The target is an ESAT-6-like protein from Oscillospiraceae. Its site is a long, largely hydrophobic surface formed by helices, which an 89-residue minibinder covers with two helices of its own.

Target sequence: MAQYSVTFQQIKSAMDTLNQLAGDFKNAVNNLESTEGQLCSMWEGEAKDTFDKAFKQDKVQMDNFYNAIIAYVHALEQILTKYQTTEAANTEIASTRNYQ

Starting binder: DKEDKKIKEILEEALFIIELIMKPIFFNVGNRYRLFDSSSHPDPKVKKYMEKLIEKHKQMDETQFEIIEIIISLFRSKDDDDDKKKDYQ

All structures and binding outcomes here are computed, and none comes from an experiment. Each step modifies the incumbent, the best design so far. Substitutions are always in the binder, and the residues they touch are the target's.

Step 1 makes L53->I, M60->I, T63->I and L74->I along the second helix, where the original residues touch target L32, F25, L21 and A14, respectively. The modelled interface improves, and all four are kept. Binder I53 trades target T35 for L39, and I60 adds L32. A better hydrophobic fit is plausible, though no single substitution can take the credit.

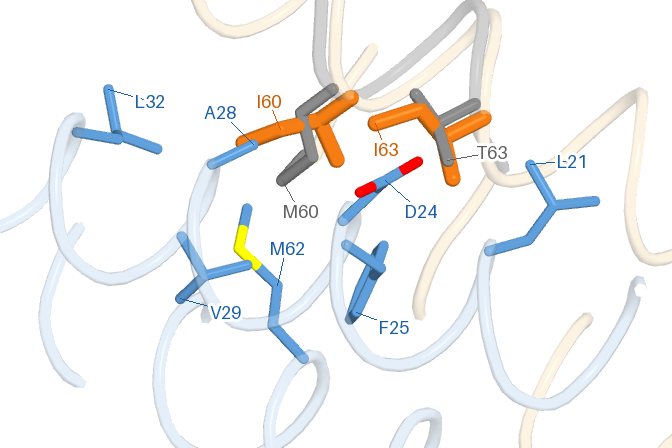
M60->I and T63->I beside target L21, F25 and L32, with old side chains gray, new ones orange and target residues blue. Each close-up shows one of several predicted models, with close polar atoms joined by dashes; the description keeps to bonds found in a majority of the models.

Step 2 combines Q64->A and I67->V, both against target F65, with D81->L, where the aspartate has no stable partner. Predicted binding is about the same, so the incumbent stays. A64 lets go of target F25, V67 keeps its partners, and L81 reaches T7. Small gains and losses may cancel.

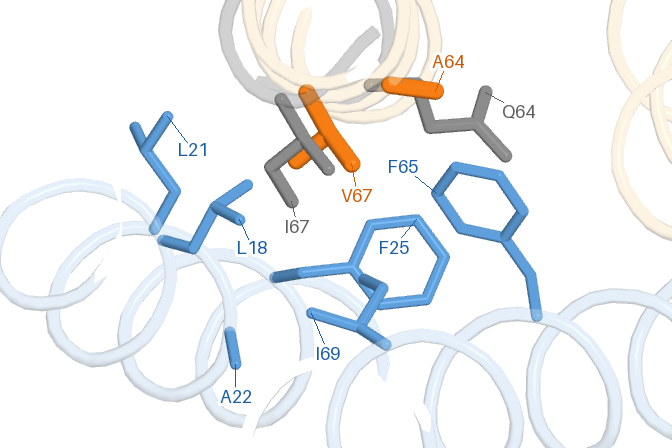
I67->V and Q64->A near target L18, F25 and F65.

Step 3 tries H57->Y, F75->N and S77->L. The histidine rests on target L32, the phenylalanine grazes Y72, and the serine has no lasting contact. This design is predicted to bind better and becomes the incumbent. Y57 adds target F55 and M62 and hydrogen-bonds to D58, while L77 meets T7 and Q10. Tyrosine may suit this mixed patch by offering both a ring and a hydroxyl.

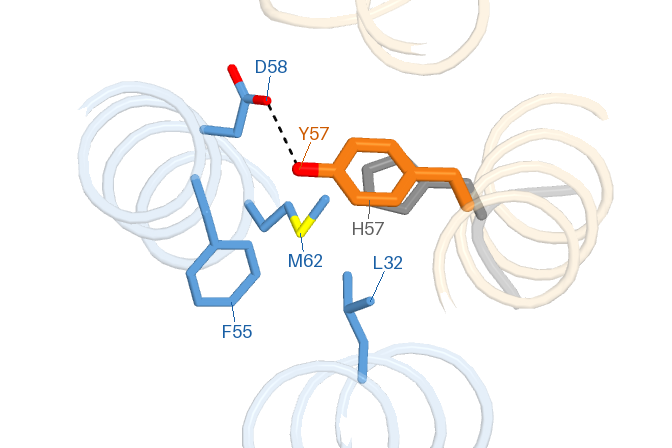
H57->Y among target L32, F55, D58 and M62.

Step 4 applies D81->L alone to the unengaged aspartate. Predicted affinity increases, and the leucine is carried forward. The binder shifts, and L81 settles among target Y4, T7, F8, I11 and Y83, probably burying nonpolar surface. In step 2 the same leucine reached only T7, so its value seems to depend on the surrounding sequence and pose.

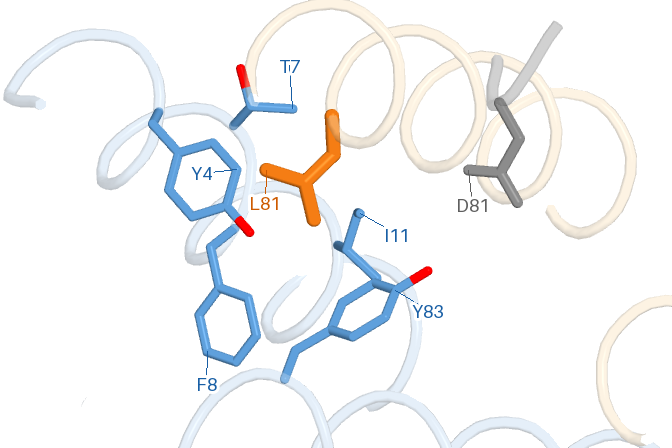
D81->L with target Y4, F8, I11 and Y83, the old binder overlaid on the new pose.

Step 5 brings D1->E, Q64->V, E66->D and Y88->F. In order, the old residues pair with target K82, lie against F25 and F65, touch L21, and brush M1. The modelled interface is no better or worse, and nothing is kept. Each replacement has the same partners, which may explain the tie.

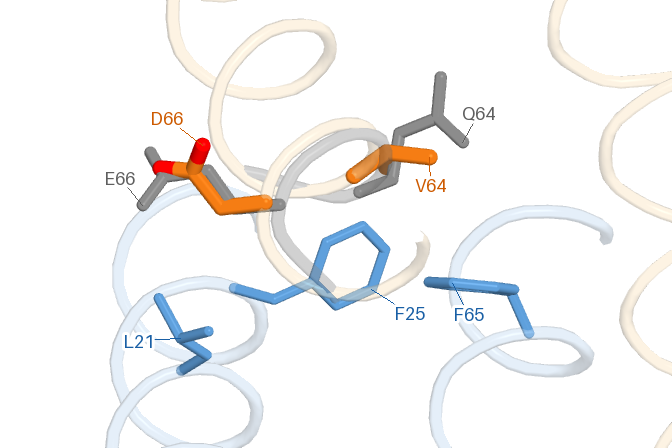
Q64->V and E66->D beside target L21, F25 and F65.

Step 6 is Y49->L, replacing a ring that spans target T35, Q38, L39 and M42. Predicted affinity hardly moves, and the tyrosine stays. Leucine holds only Q38 and L39, suggesting that the ring's extra reach matters little.

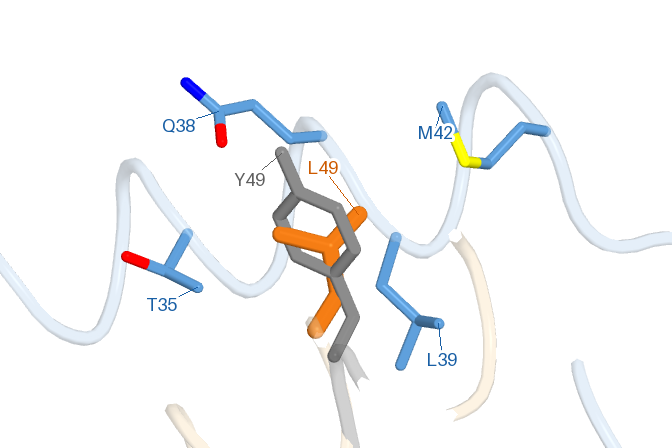
Y49->L against target T35, Q38, L39 and M42.

Step 7 pairs F36->L, on target W43, with D80->K, at the fringe of T7. The pair is computed to be neutral and is dropped. L36 retains W43 and adds F51, so an aliphatic side chain appears adequate here, while K80 remains peripheral.

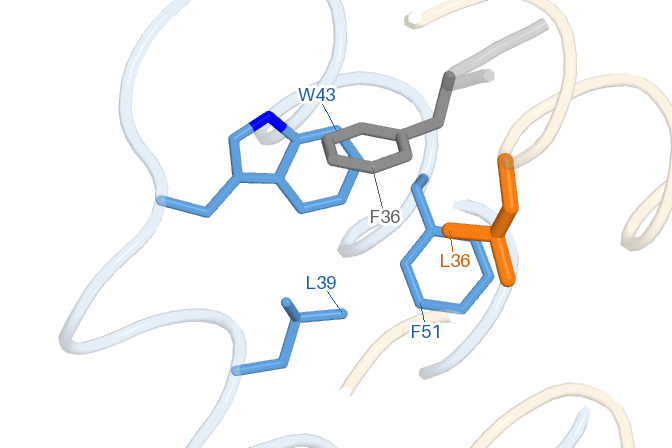
F36->L near target W43 and F51, the old binder overlaid on the new pose.

Step 8 makes Q64->H, where glutamine touches target F25 and F65, and E66->N, next to L21. Predicted binding is stronger, and both join the incumbent. H64 keeps only F65 and N66 still touches L21, so the local contacts do not explain the gain. Farther away, binder D4 forms a salt bridge with target K82, which may contribute.

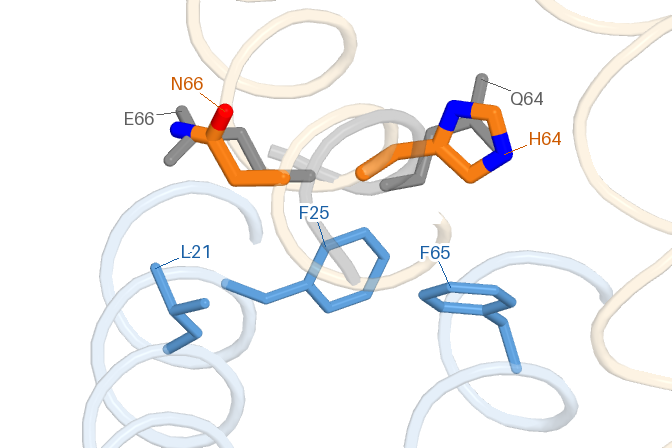
Q64->H and E66->N with target L21, F25 and F65.

Step 9 introduces M22->V, Y49->D, K78->I and D82->W. The methionine lies against target F25, M62 and F65, the tyrosine around L39, and the lysine along L76 and I79, while the aspartate hydrogen-bonds to Y83. The modelled interface deteriorates sharply, and the set is discarded. V22 and W82 disengage, D49 retains only L39, and I78 only L76. Lost packing, a lost hydrogen bond and a charge beside leucine are all plausible costs.

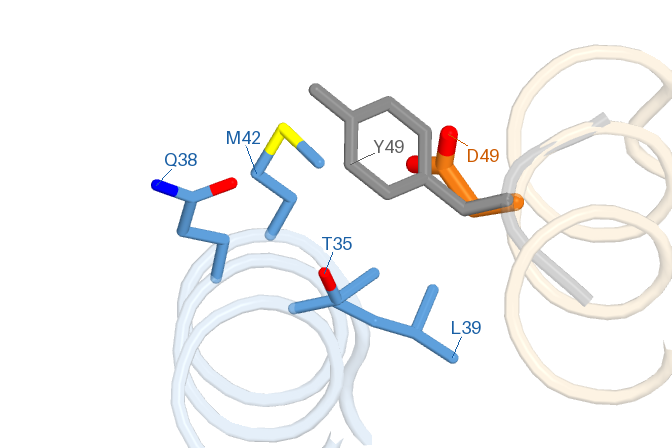
Y49->D beside target T35, Q38, L39 and M42.

Step 10 tests I7->V, I67->N, D82->P and K85->R. Binder I7 touches target A75, Q78 and I79, and I67 sits among L18, L21, F25, F65 and I69. The aspartate bonds to Y83, which the lysine skims. Predicted binding is much weaker, so the incumbent holds. N67 loses F25 and puts an amide in oily surroundings, a likely penalty. P82 has a backbone hydrogen bond to Y83 but may strain its helix.

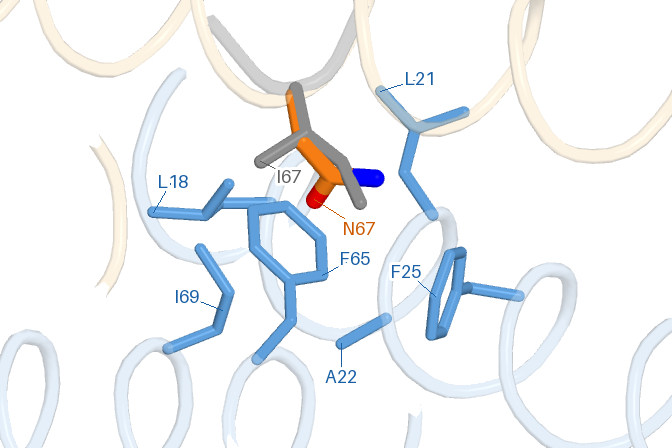
I67->N among target L18, L21, F25, F65 and I69.

Step 11 changes the first helix with D4->M, I7->E and N28->Q. The aspartate pairs with target K82, the isoleucine covers A75, Q78 and I79, and the asparagine is free of the target. Predicted affinity is essentially level, and none is adopted. M4 gives up the salt bridge but lies against I79 and K82, perhaps offsetting E7's loss of A75.

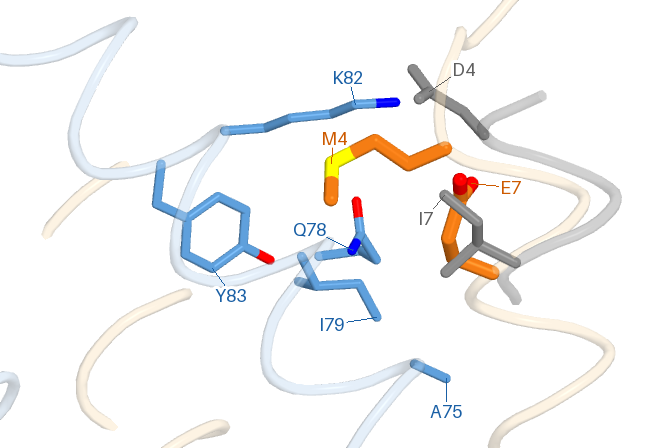
I7->E and D4->M near target A75, I79 and K82.

Step 12 combines A14->F, I53->H, I60->M and K78->D, at positions touching target Y72, L39, V29 and L76, respectively. The combination is computed to be strongly unfavorable and is set aside. F14 gains neighbors, but H53 exchanges L39 for F55, M60 loses V29, and D78 leaves L76 and I79. Polar histidine may fit poorly, and aspartate lacks lysine's long carbon stem.

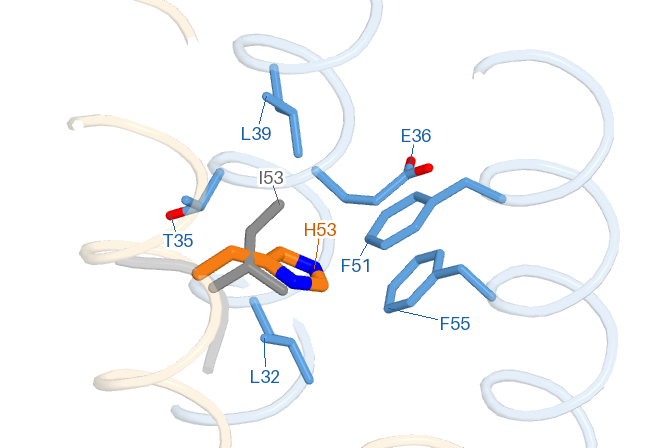
I53->H with target L32, L39, F51 and F55.

Step 13 makes V46->L, Y57->E, I60->A and I63->V. The valine touches target W43, the tyrosine bonds to D58, and both isoleucines meet F25. Predicted affinity decreases steeply, leaving the incumbent in place. L46 and V63 keep their partners, whereas E57 holds only L32 and A60 scarcely reaches the target. An underfilled center and an acid near target D58 are the likely problems.

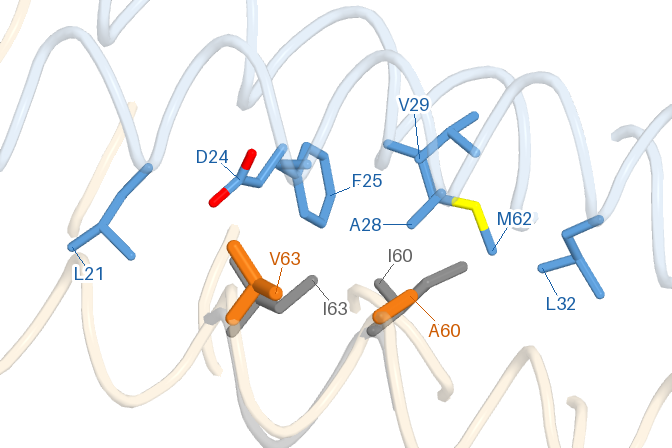
I63->V and I60->A near target L21, F25 and A28.

Step 14 tries I21->N, L81->P and K84->E. The isoleucine contacts target Q61, N64 and F65, the leucine fills the patch around F8, and the lysine lies on Q3 and Y4. The variant is predicted to bind far worse and is dropped. All three positions lose most or all of their contact, and proline probably also disturbs the helix.

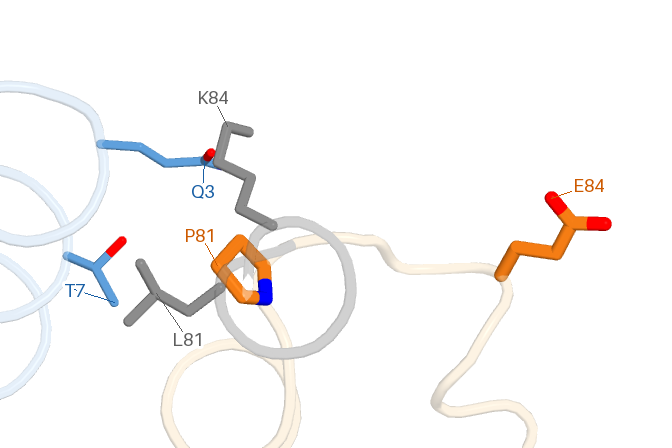
L81->P and K84->E by target Q3 and T7, the old binder overlaid on the new pose.

Step 15 introduces M50->F, I60->F, I67->L and Y88->F. The methionine touches target W43, the isoleucines flank F25, and the tyrosine grazes M1 and N90. The modelled interface deteriorates greatly, and nothing carries over. F60 loses L32, L67 loses L18, and binder I18, I21 and M22 each shed a contact. Every replacement is hydrophobic, so shape seems to matter too.

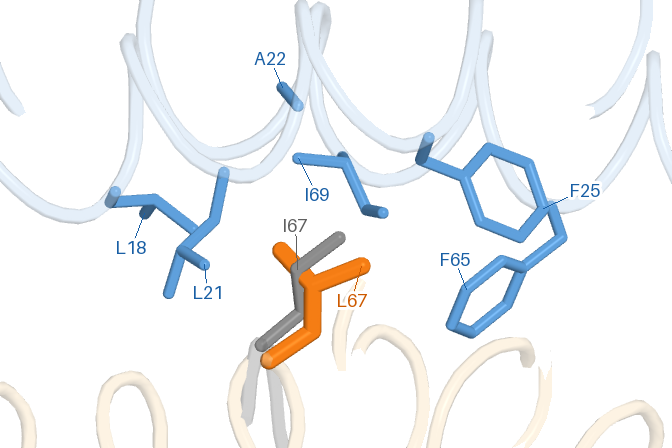
I67->L among target L18, L21, F25 and F65.

Step 16 makes just M22->F, where methionine reaches target F25, M62 and F65. Predicted binding is weaker, so methionine stays. Like valine earlier, phenylalanine finds no stable contact, suggesting that this spot needs a long, flexible side chain.

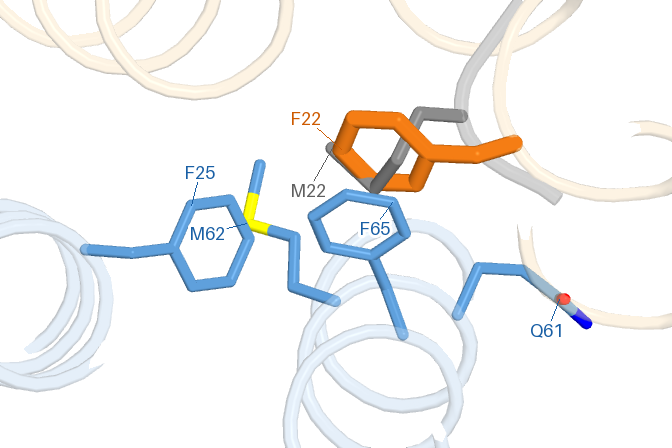
M22->F near target F25, M62 and F65.

Step 17 tests Y57->W, I74->L, L77->R and K84->P, whose old side chains meet target D58, M15, I11 and Y4, respectively. Predicted affinity decreases, and the incumbent remains. L74 trades M15 for Y72 and L76, but W57 keeps only M62, R77 makes glancing contact, and P84 detaches. Losing the tyrosine's hydrogen bond and the packing near the helix end could both matter.

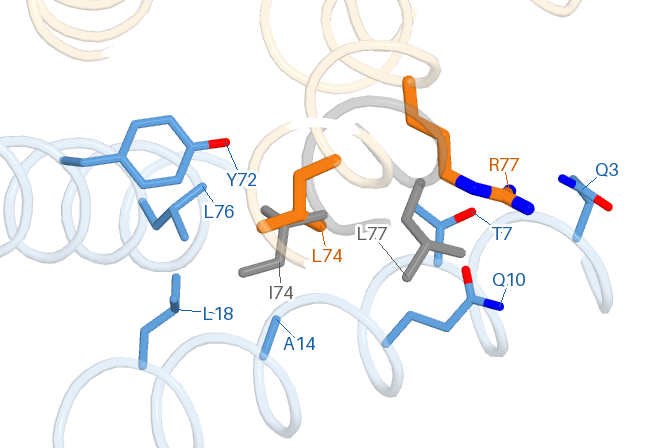
I74->L and L77->R with target T7, Q10, A14 and Y72.

Step 18 combines I7->E, H64->A and K84->L, at residues resting on target A75, F65 and Y4, respectively. The result is computed to be unfavorable and is not kept. E7 gains a salt bridge to K82 but loses A75, while the other two keep their partners. Since E7 was tolerated in step 11, the cause may instead be binder M22 slipping off target F25 and M62.

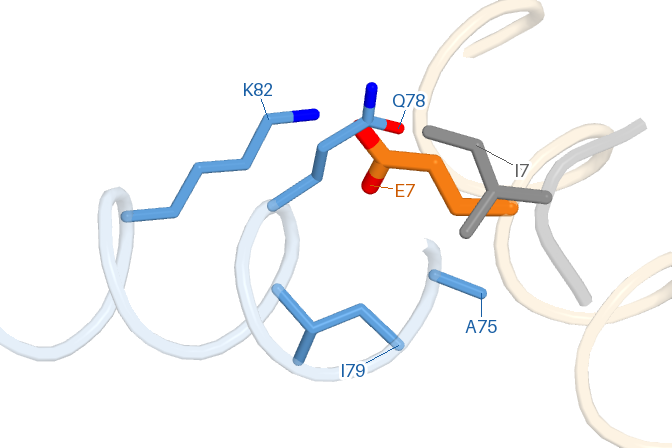
I7->E beside target A75, Q78, I79 and K82.

The best design is the one from step 8, carrying L53->I, H57->Y, M60->I, T63->I, Q64->H, E66->N, L74->I, F75->N, S77->L and D81->L. It is predicted to bind far better than the start, and its interface is modelled with confidence.

Final binder: DKEDKKIKEILEEALFIIELIMKPIFFNVGNRYRLFDSSSHPDPKVKKYMEKIIEKYKQIDEIHFNIIEIIISINRLKDDLDDKKKDYQ

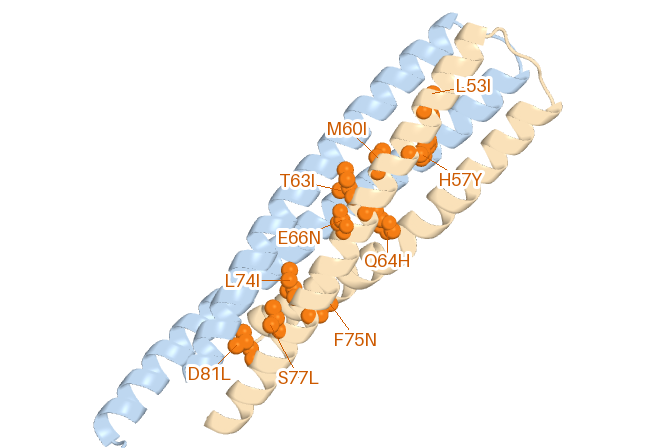
The final complex, with the target pale blue, the binder pale orange and side chains that differ from the start as orange spheres.

Against this target, the predictions favor a continuous aliphatic stripe on the binder's second helix: isoleucines at 53, 60, 63 and 67 over the target surface from L18 to L39, extended by leucines at 77 and 81 toward target T7 and F8. Only L81 has its gain shown in isolation. On the first helix, they favor a flexible methionine at 22 and a nonpolar residue at 21, both against target F65.

Polar groups appear to fit where they have partners, as binder Y57 does with target D58, N75 with Y72, D82 with Y83, and D4 with K82. Binder positions 36 and 49 tolerate leucine in place of a ring. Mostly on the evidence of combined substitutions, the predictions disfavor polar residues within the stripe, a much smaller or bulkier side chain at 60, and proline near the end of the second helix.